Our target was the Mu-like prophage FluMu protein gp41, from Neisseria.

Target sequence: MNQMQVKNEAADIQSVKLDYPIRVHTANGENLLESLPVRRLTVGDLRAVAGLKTDAEQELAMMARITGLVPEDLDLLDLADYQKLQLFFRNSAGGTGGTE

Starting minibinder: SEVLLDLEKGKPKRVRIEFPLLKKGDFAPVNIYDADRPYAPVVNVVLENKDGELTLIDRARKGYKRDVKVKEKDGKYVIEIEVTRLN

This is the structural model for those sequences.
Amino acid sequence: MNQMQVKNEAADIQSVKLDYPIRVHTANGENLLESLPVRRLTVGDLRAVAGLKTDAEQELAMMARITGLVPEDLDLLDLADYQKLQLFFRNSAGGTGGTE
Amino acid sequence: SEVLLDLEKGKPKRVRIEFPLLKKGDFAPVNIYDADRPYAPVVNVVLENKDGELTLIDRARKGYKRDVKVKEKDGKYVIEIEVTRLN
Repeated sequence: MNQMQVKNEAADIQSVKLDYPIRVHTANGENLLESLPVRRLTVGDLRAVAGLKTDAEQELAMMARITGLVPEDLDLLDLADYQKLQLFFRNSAGGTGGTE
Repeated sequence: SEVLLDLEKGKPKRVRIEFPLLKKGDFAPVNIYDADRPYAPVVNVVLENKDGELTLIDRARKGYKRDVKVKEKDGKYVIEIEVTRLN
């Protein structure tokens, strides 16, 4: 739920390299996307996706939100690269896997 | 930046966002959501300073179109995004 504030811009965004780049359609034609800018997950993201019926749908929506990928492009990710996002998500959520 | 819009079929909405100039390796992402479909972005715009070169990637979900303009003004980047819901 970040607004148009600049406070959490470059410092809060990390680059995740894709082992299997995806082809996305941009206004200037097809681009090969070799990395993703990934921001940290917030409680606002959890609230925004809570209306979806399944855990899988909620996770995919959260991944779309933190990467900025529209759902059609998220669907193009190799599962190995999706697993990198899951690790980033897990590390952003506290690193201990919620043992507490 | 995250922007939630009330979009109506065929009626474009415009968003204007200012960012400070980017250092090498920095990103300025903008996610646009449709209030009727708020779970995931319907338009994404990413401005990146990649090794000293400014790059722009813009993407839209099926059923949406966008027009994106970026300019440098008064020591800032100004991103203007027009989004139209098609269906």

Every structure and every verdict on binding here came from computation, not measurement.

## Round 1: Glu2 and Tyr39

We began with isoleucine in place of the binder's Glu2 and lysine in place of Tyr39, and the design was predicted to bind worse. On the first strand, isoleucine gave up a salt bridge to the target's Arg39, though it lay against Glu9 and Arg39 and made a backbone hydrogen bond with Lys7. In the loop, lysine still touched the target's Leu52 but lost tyrosine's backbone hydrogen bond to Arg65. Either loss could have mattered, and neither change was kept.

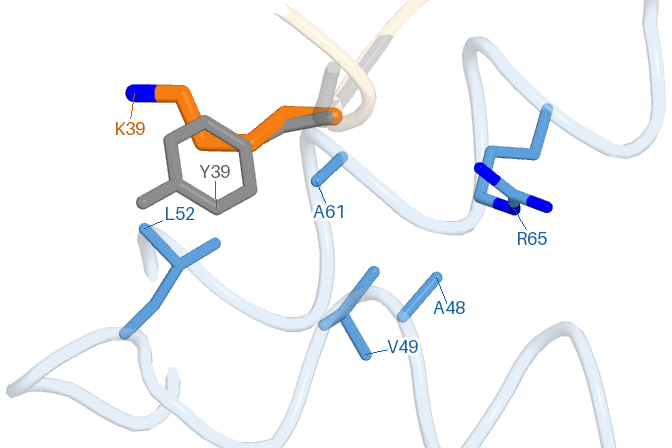
Lysine (orange) in place of Tyr39 (gray), with target residues including Leu52 and Arg65 in blue. Only one of the repeated predictions is pictured each time, with dashes for its possible hydrogen bonds; some don't hold up in repeat predictions, and the text doesn't count them.

## Round 2: Pro41

Leucine in place of Pro41, in that same loop, was expected to give a weaker binder. Proline had nestled against the target's Ala64, Arg65 and Gly68, whereas leucine reached only Gly68, and the binder's Tyr39 lost its backbone bond to Arg65. Proline's ring restricts the backbone, so it may have been holding the loop in shape.

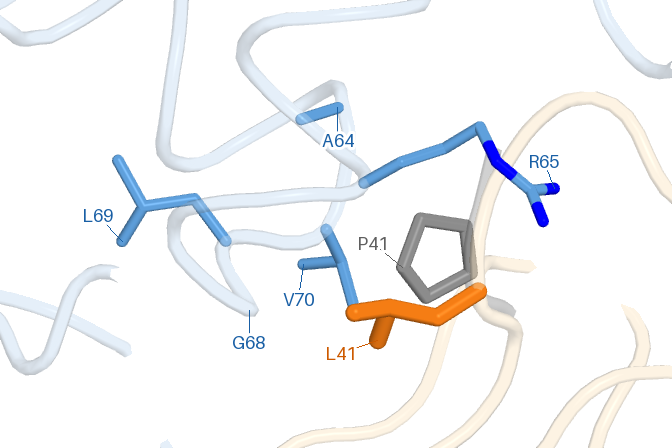
Leucine in place of Pro41, near the target's Ala64, Arg65 and Gly68.

## Round 3: Asp26 and Arg61

Next came glycine in place of Asp26 and proline in place of Arg61, and predicted binding was far worse. Asp26, on the third strand, had made no lasting contact, while Arg61 had rested on the target's Val70 and Pro71. The altered binder could not be placed reliably on the target. Glycine can loosen a strand and proline can distort a loop, but we could not separate their effects.

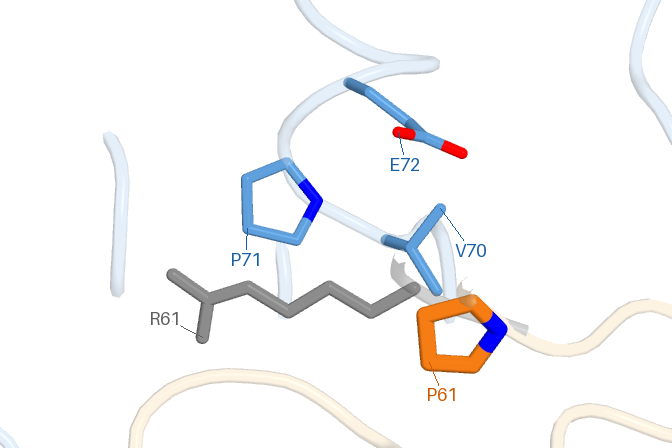
Proline in place of Arg61, beside the target's Val70, Pro71 and Glu72.

## Round 4: Phe27

With aspartate in place of Phe27, on the third strand, the design was predicted to bind worse. The ring had covered the target's Ser15 and Pro37. Aspartate only grazed Pro37, and the binder's Val46 lost touch with that proline too. A short, charged side chain was probably a poor partner for a nonpolar ring.

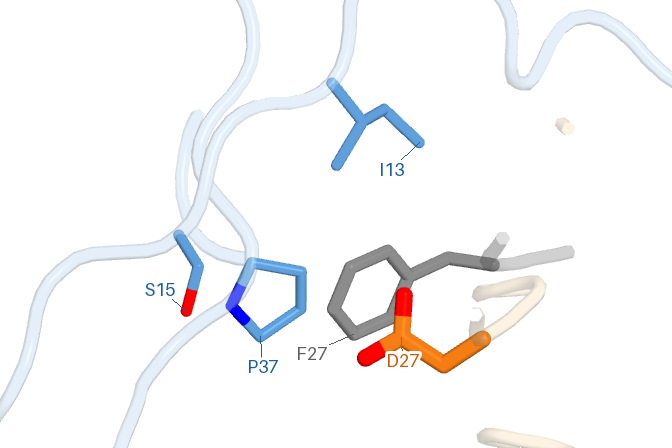
Aspartate in place of Phe27, with the target's Ile13, Ser15 and Pro37.

## Round 5: Val46 and Arg66

Glutamate in place of Val46, together with leucine in place of Arg66, was expected to weaken binding. On the fourth strand, valine had sat against the target's Pro37, which glutamate hardly reached. On the sixth, leucine let go of the target's Ala27. Charge beside Pro37 was again a suspect, although both changes cost contact.

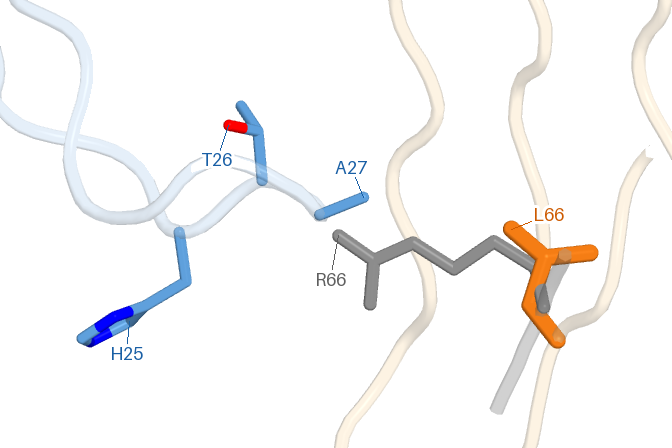
Leucine in place of Arg66, near the target's His25, Thr26 and Ala27.

## Round 6: Arg59

Phenylalanine in place of Arg59, on the fifth strand, was predicted to bind worse. Arginine had leaned on the target's Val24, and the ring kept that contact while adding Leu69 and Val70. So the contacts alone did not explain the outcome, and touching more of the target was no guarantee of a better prediction.

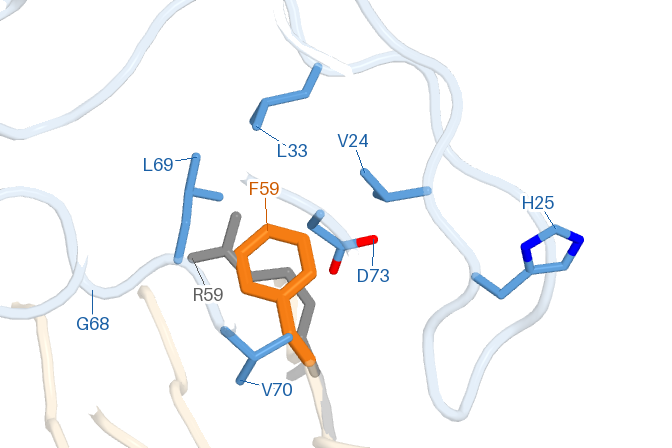
Phenylalanine in place of Arg59, among the target's Val24, Leu69, Val70 and Asp73.

## Round 7: Ile57

Methionine in place of Ile57, also on the fifth strand, left predicted binding about the same. Both side chains met the target's Leu33, and methionine extended to its Asn31 as well. Either hydrophobic residue seemed to serve, and the starting sequence remained the best design so far.

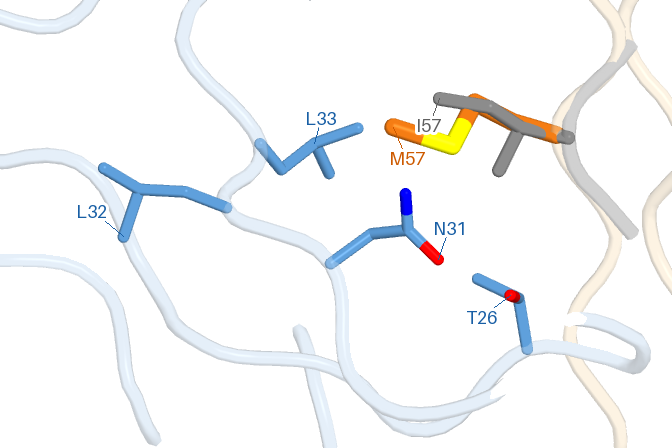
Methionine in place of Ile57, beside the target's Asn31 and Leu33.

## Round 8: Phe27 and Ala40

Methionine in place of Phe27 came with glutamate in place of Ala40, and this design was expected to be a stronger binder. Where phenylalanine had met the target's Ser15 and Pro37, flexible methionine lay along the strand formed by Ser35, Leu36 and Pro37. In the loop, glutamate kept alanine's contact with the target's Pro71 and stretched to the helical residues Ala61 and Ala64. This round could not divide the credit, and both changes were carried forward.

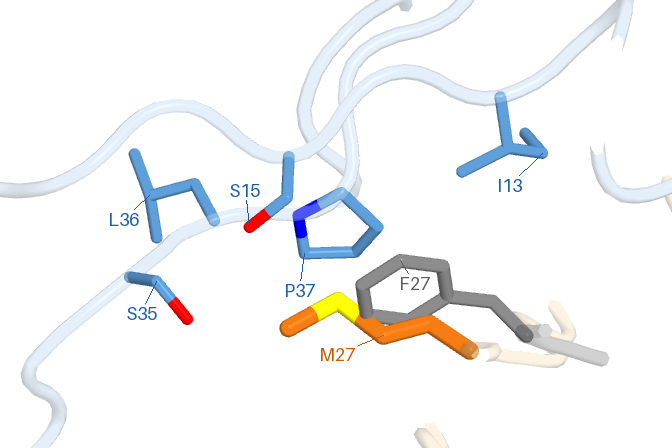
Methionine in place of Phe27, with the target's Ser15, Ser35, Leu36 and Pro37.

## Round 9: Arg59

On that new background, tryptophan in place of Arg59 was predicted to bind far worse. In the best design so far, arginine touched the target's Val70, hydrogen-bonded to the backbone of His25 and formed a salt bridge with Asp73. Tryptophan yielded no trustworthy arrangement of the complex. Plausibly, its bulky, uncharged rings suited neither the space nor the aspartate.

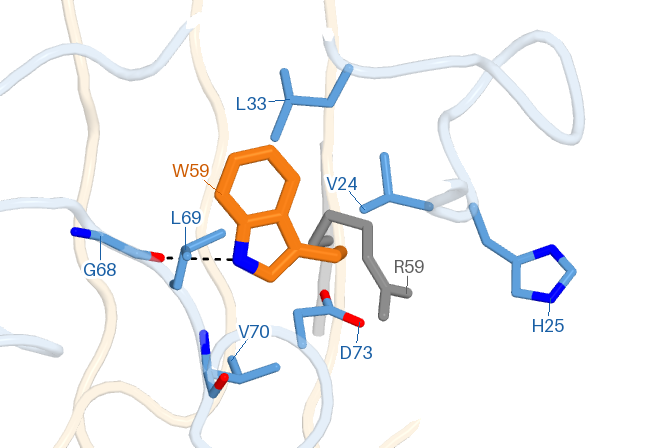
Tryptophan in place of Arg59, near the target's His25, Val70 and Asp73.

## Round 10: Asp58

One position back along the strand, threonine in place of Asp58 made for a weaker predicted binder. Aspartate had hydrogen-bonded to the backbone of the target's Ala27, while threonine merely brushed His25, Thr26 and Ala27. The binder's Arg59 also lost its bond to His25, suggesting that aspartate helped align this stretch with the target's backbone.

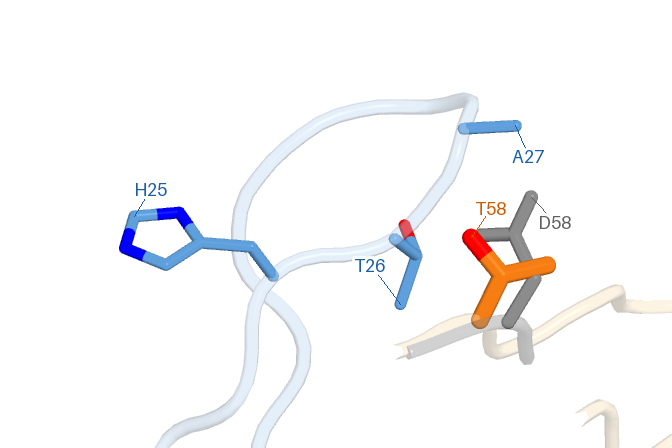
Threonine in place of Asp58, beside the target's His25, Thr26 and Ala27.

## Round 11: Pro41

With phenylalanine in place of Pro41, the design was expected to be a far weaker binder. Proline's close fit against the target's Ala64, Arg65 and Gly68 gave way to a complex too uncertain to interpret. Taken with the earlier leucine, this suggested that the loop needed something compact and rigid here.

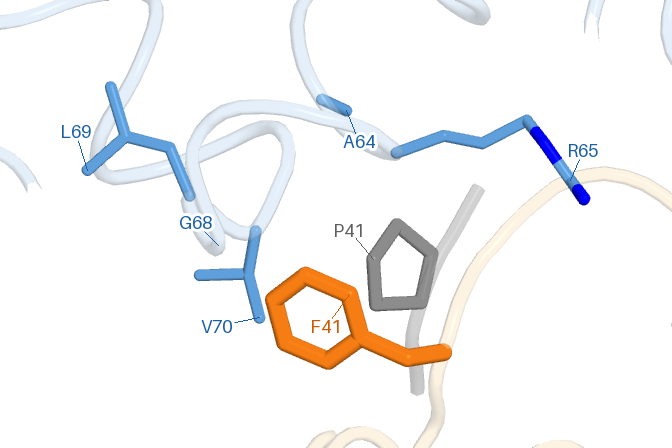
Phenylalanine in place of Pro41, with the target's Ala64, Arg65 and Gly68.

## Round 12: Asp26

Arginine in place of Asp26 made no real difference to predicted binding. Neither residue held on to the target, which may be why reversing the charge was tolerated. Elsewhere, backbone hydrogen bonds appeared between the binder's second strand and the target's Met4 and Val6, without evident benefit. The change was not kept.

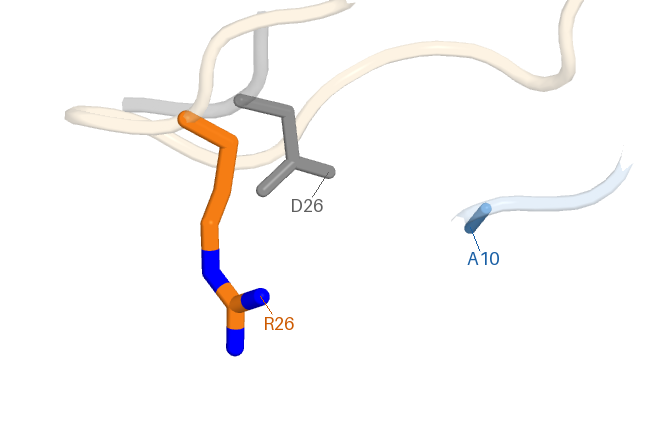
Arginine in place of Asp26, with the target's Ala10.

## Round 13: Lys50 and Ala60

Then came arginine in place of Lys50 and glycine in place of Ala60, a pair predicted to bind far worse. The original strand residues had only skimmed the target's Glu34 and Val70, respectively, and the new design had no dependable placement. Such light contacts did not explain so large a drop. Glycine may have destabilized the fifth strand, but it was never tried alone.

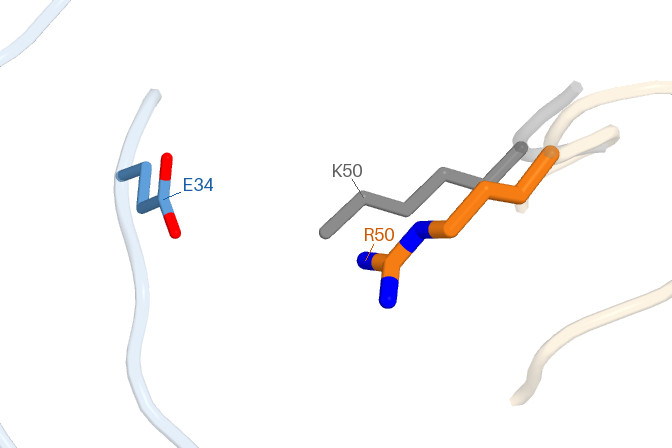
Arginine in place of Lys50, near the target's Glu34.

## Round 14: Ile17

Valine in place of Ile17, on the second strand, was predicted to bind better. Isoleucine had no persistent contact with the target, and valine made only glancing ones with Val6 and Asn8. The smaller side chain may have let the strand settle differently, though the contacts offered little explanation. Valine joined the best design so far.

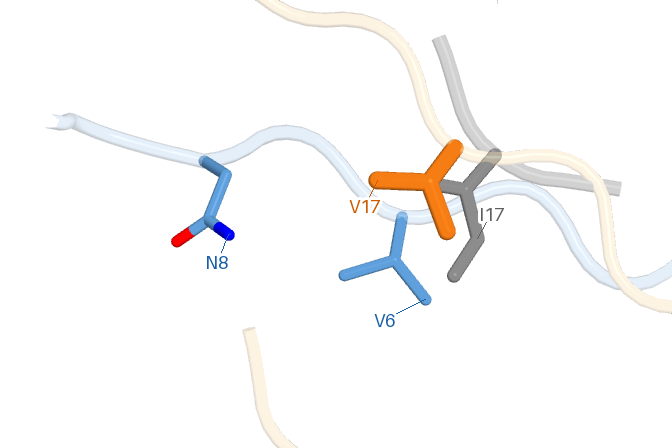
Valine in place of Ile17, beside the target's Val6 and Asn8.

## Round 15: Met27

Phenylalanine in place of Met27 restored the starting residue, and the expected result was a weaker binder. The ring met the target's Ile13, Ser15 and Pro37 but abandoned Ser35 and Leu36, and the binder's Pro29 came away from Pro37. Because the binder's Glu40 stayed put, this comparison showed that methionine was favored in its own right, perhaps for following the target's strand. Methionine stayed.

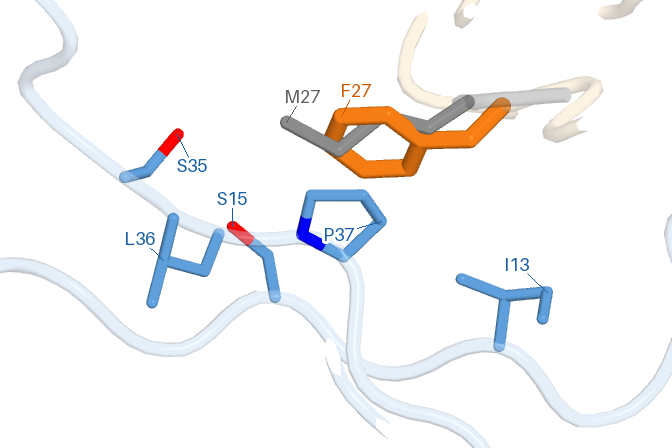
Phenylalanine in place of Met27, with the target's Ile13, Ser15, Ser35, Leu36 and Pro37.

## Round 16: Arg59

With serine in place of Arg59, predicted binding held about level. Arginine had touched the target's Val24 and formed a salt bridge with Asp73; serine offered Asp73 a hydrogen bond instead. Set beside the aromatic substitutions, this suggested that a polar partner for Asp73 mattered more than length or positive charge. Arginine was retained.

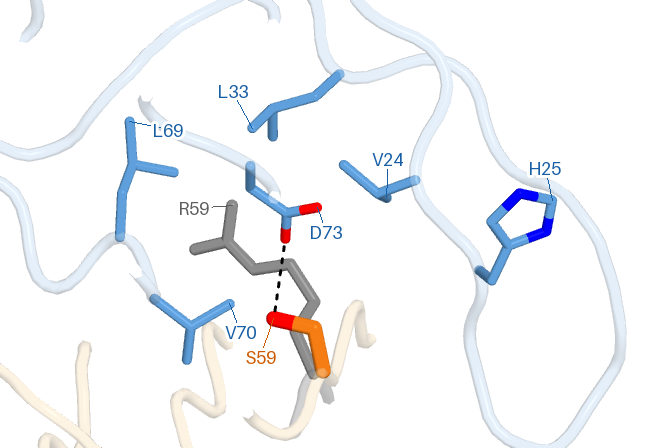
Serine in place of Arg59, near the target's Val24 and Asp73.

## Round 17: Arg14

Proline in place of Arg14, on the second strand, was expected to bind about equally well. Arginine's backbone hydrogen bond with the target's Met4 disappeared, and proline, which has no backbone hydrogen to donate, found no stable contact. That bond appeared dispensable, and the change was not carried forward.

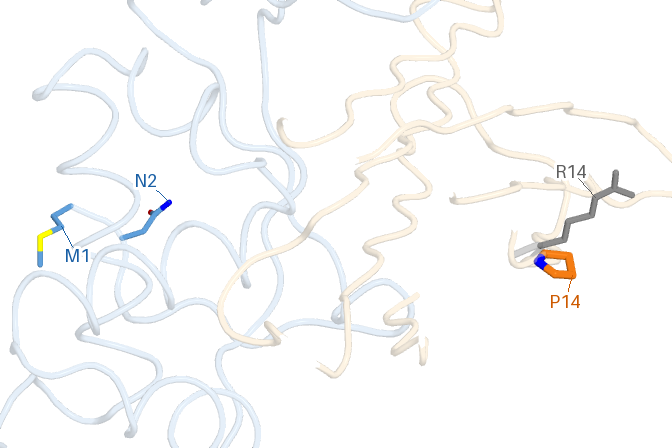
Proline in place of Arg14, with the target's Met1 and Asn2.

## Round 18: Arg61

Serine in place of Arg61 gave a design predicted to bind better. From its loop, arginine had lain across the target's Val70 and Pro71. Serine kept the Val70 contact and added a hydrogen bond to Glu72. A short hydroxyl-bearing side chain can form such a bond with little loss of freedom, which may explain the gain. This change was kept.

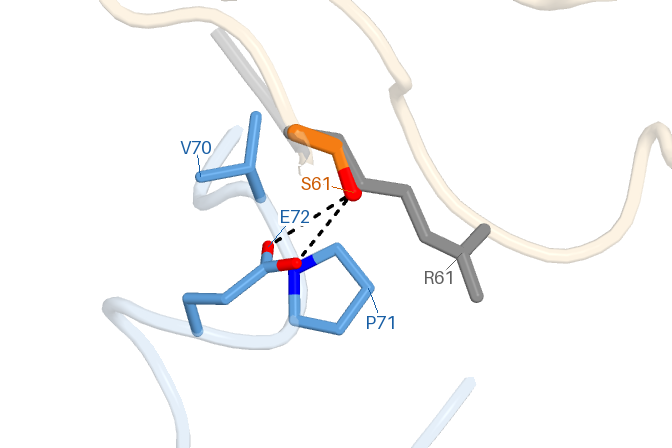
Serine in place of Arg61, beside the target's Val70, Pro71 and Glu72.

## Round 19: Arg66

With methionine in place of Arg66, the design was expected to be a weaker binder. Arginine had reached from the sixth strand to the target's Ala27, and methionine, like leucine earlier, failed to hold that contact. This time the change came alone, strengthening the case for arginine, which stayed.

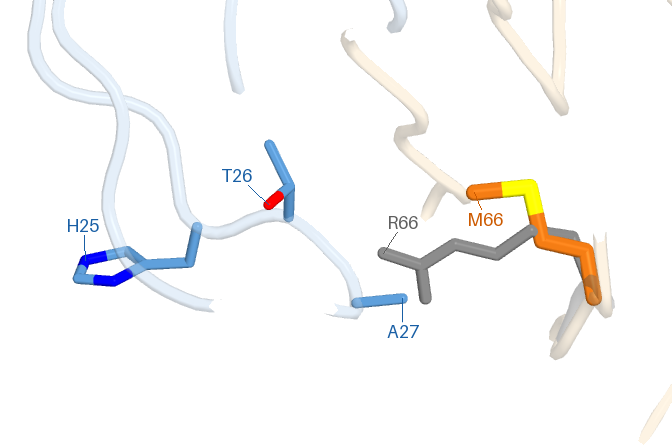
Methionine in place of Arg66, near the target's His25, Thr26 and Ala27.

## What the predictions favored

The best design overall came from round 18: SEVLLDLEKGKPKRVRVEFPLLKKGDMAPVNIYDADRPYEPVVNVVLENKDGELTLIDRASKGYKRDVKVKEKDGKYVIEIEVTRLN

It carried valine in place of Ile17, methionine in place of Phe27, glutamate in place of Ala40 and serine in place of Arg61. It was predicted to bind far better than the start, with a confidently modelled interface.

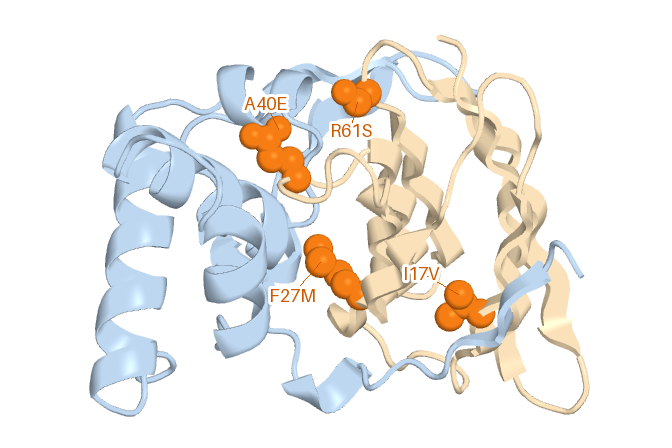
The whole final complex, with the target in pale blue, the binder in pale orange and side chains that differ from the start as orange spheres.

So what did this target want? Around its Pro37, the predictions favored nonpolar binder residues: Met27, Pro29 and Val46, with methionine preferred to phenylalanine or aspartate at 27. Around its Ala64 and Arg65, they favored a binder loop with compact Pro41 and backbone hydrogen bonds from Pro38 and Tyr39. Glu40 extended that loop's reach, though it was never tested alone. At binder position 17, valine was preferred to isoleucine.

Along the target's His25 to Ala27, the predictions favored keeping the binder's Asp58 as a hydrogen-bond acceptor and Arg66 for its reach, with hydrophobic Ile57 nearby on the target's Leu33. Facing the target's acidic Glu72 and Asp73, they favored polar partners: serine at 61, and arginine or serine at 59.

They argued against aromatic rings at binder position 59, larger residues at 41 and negative charge beside the target's Pro37. Less certainly, since those changes came in pairs, they also argued against introducing glycine into the strands or proline at 61.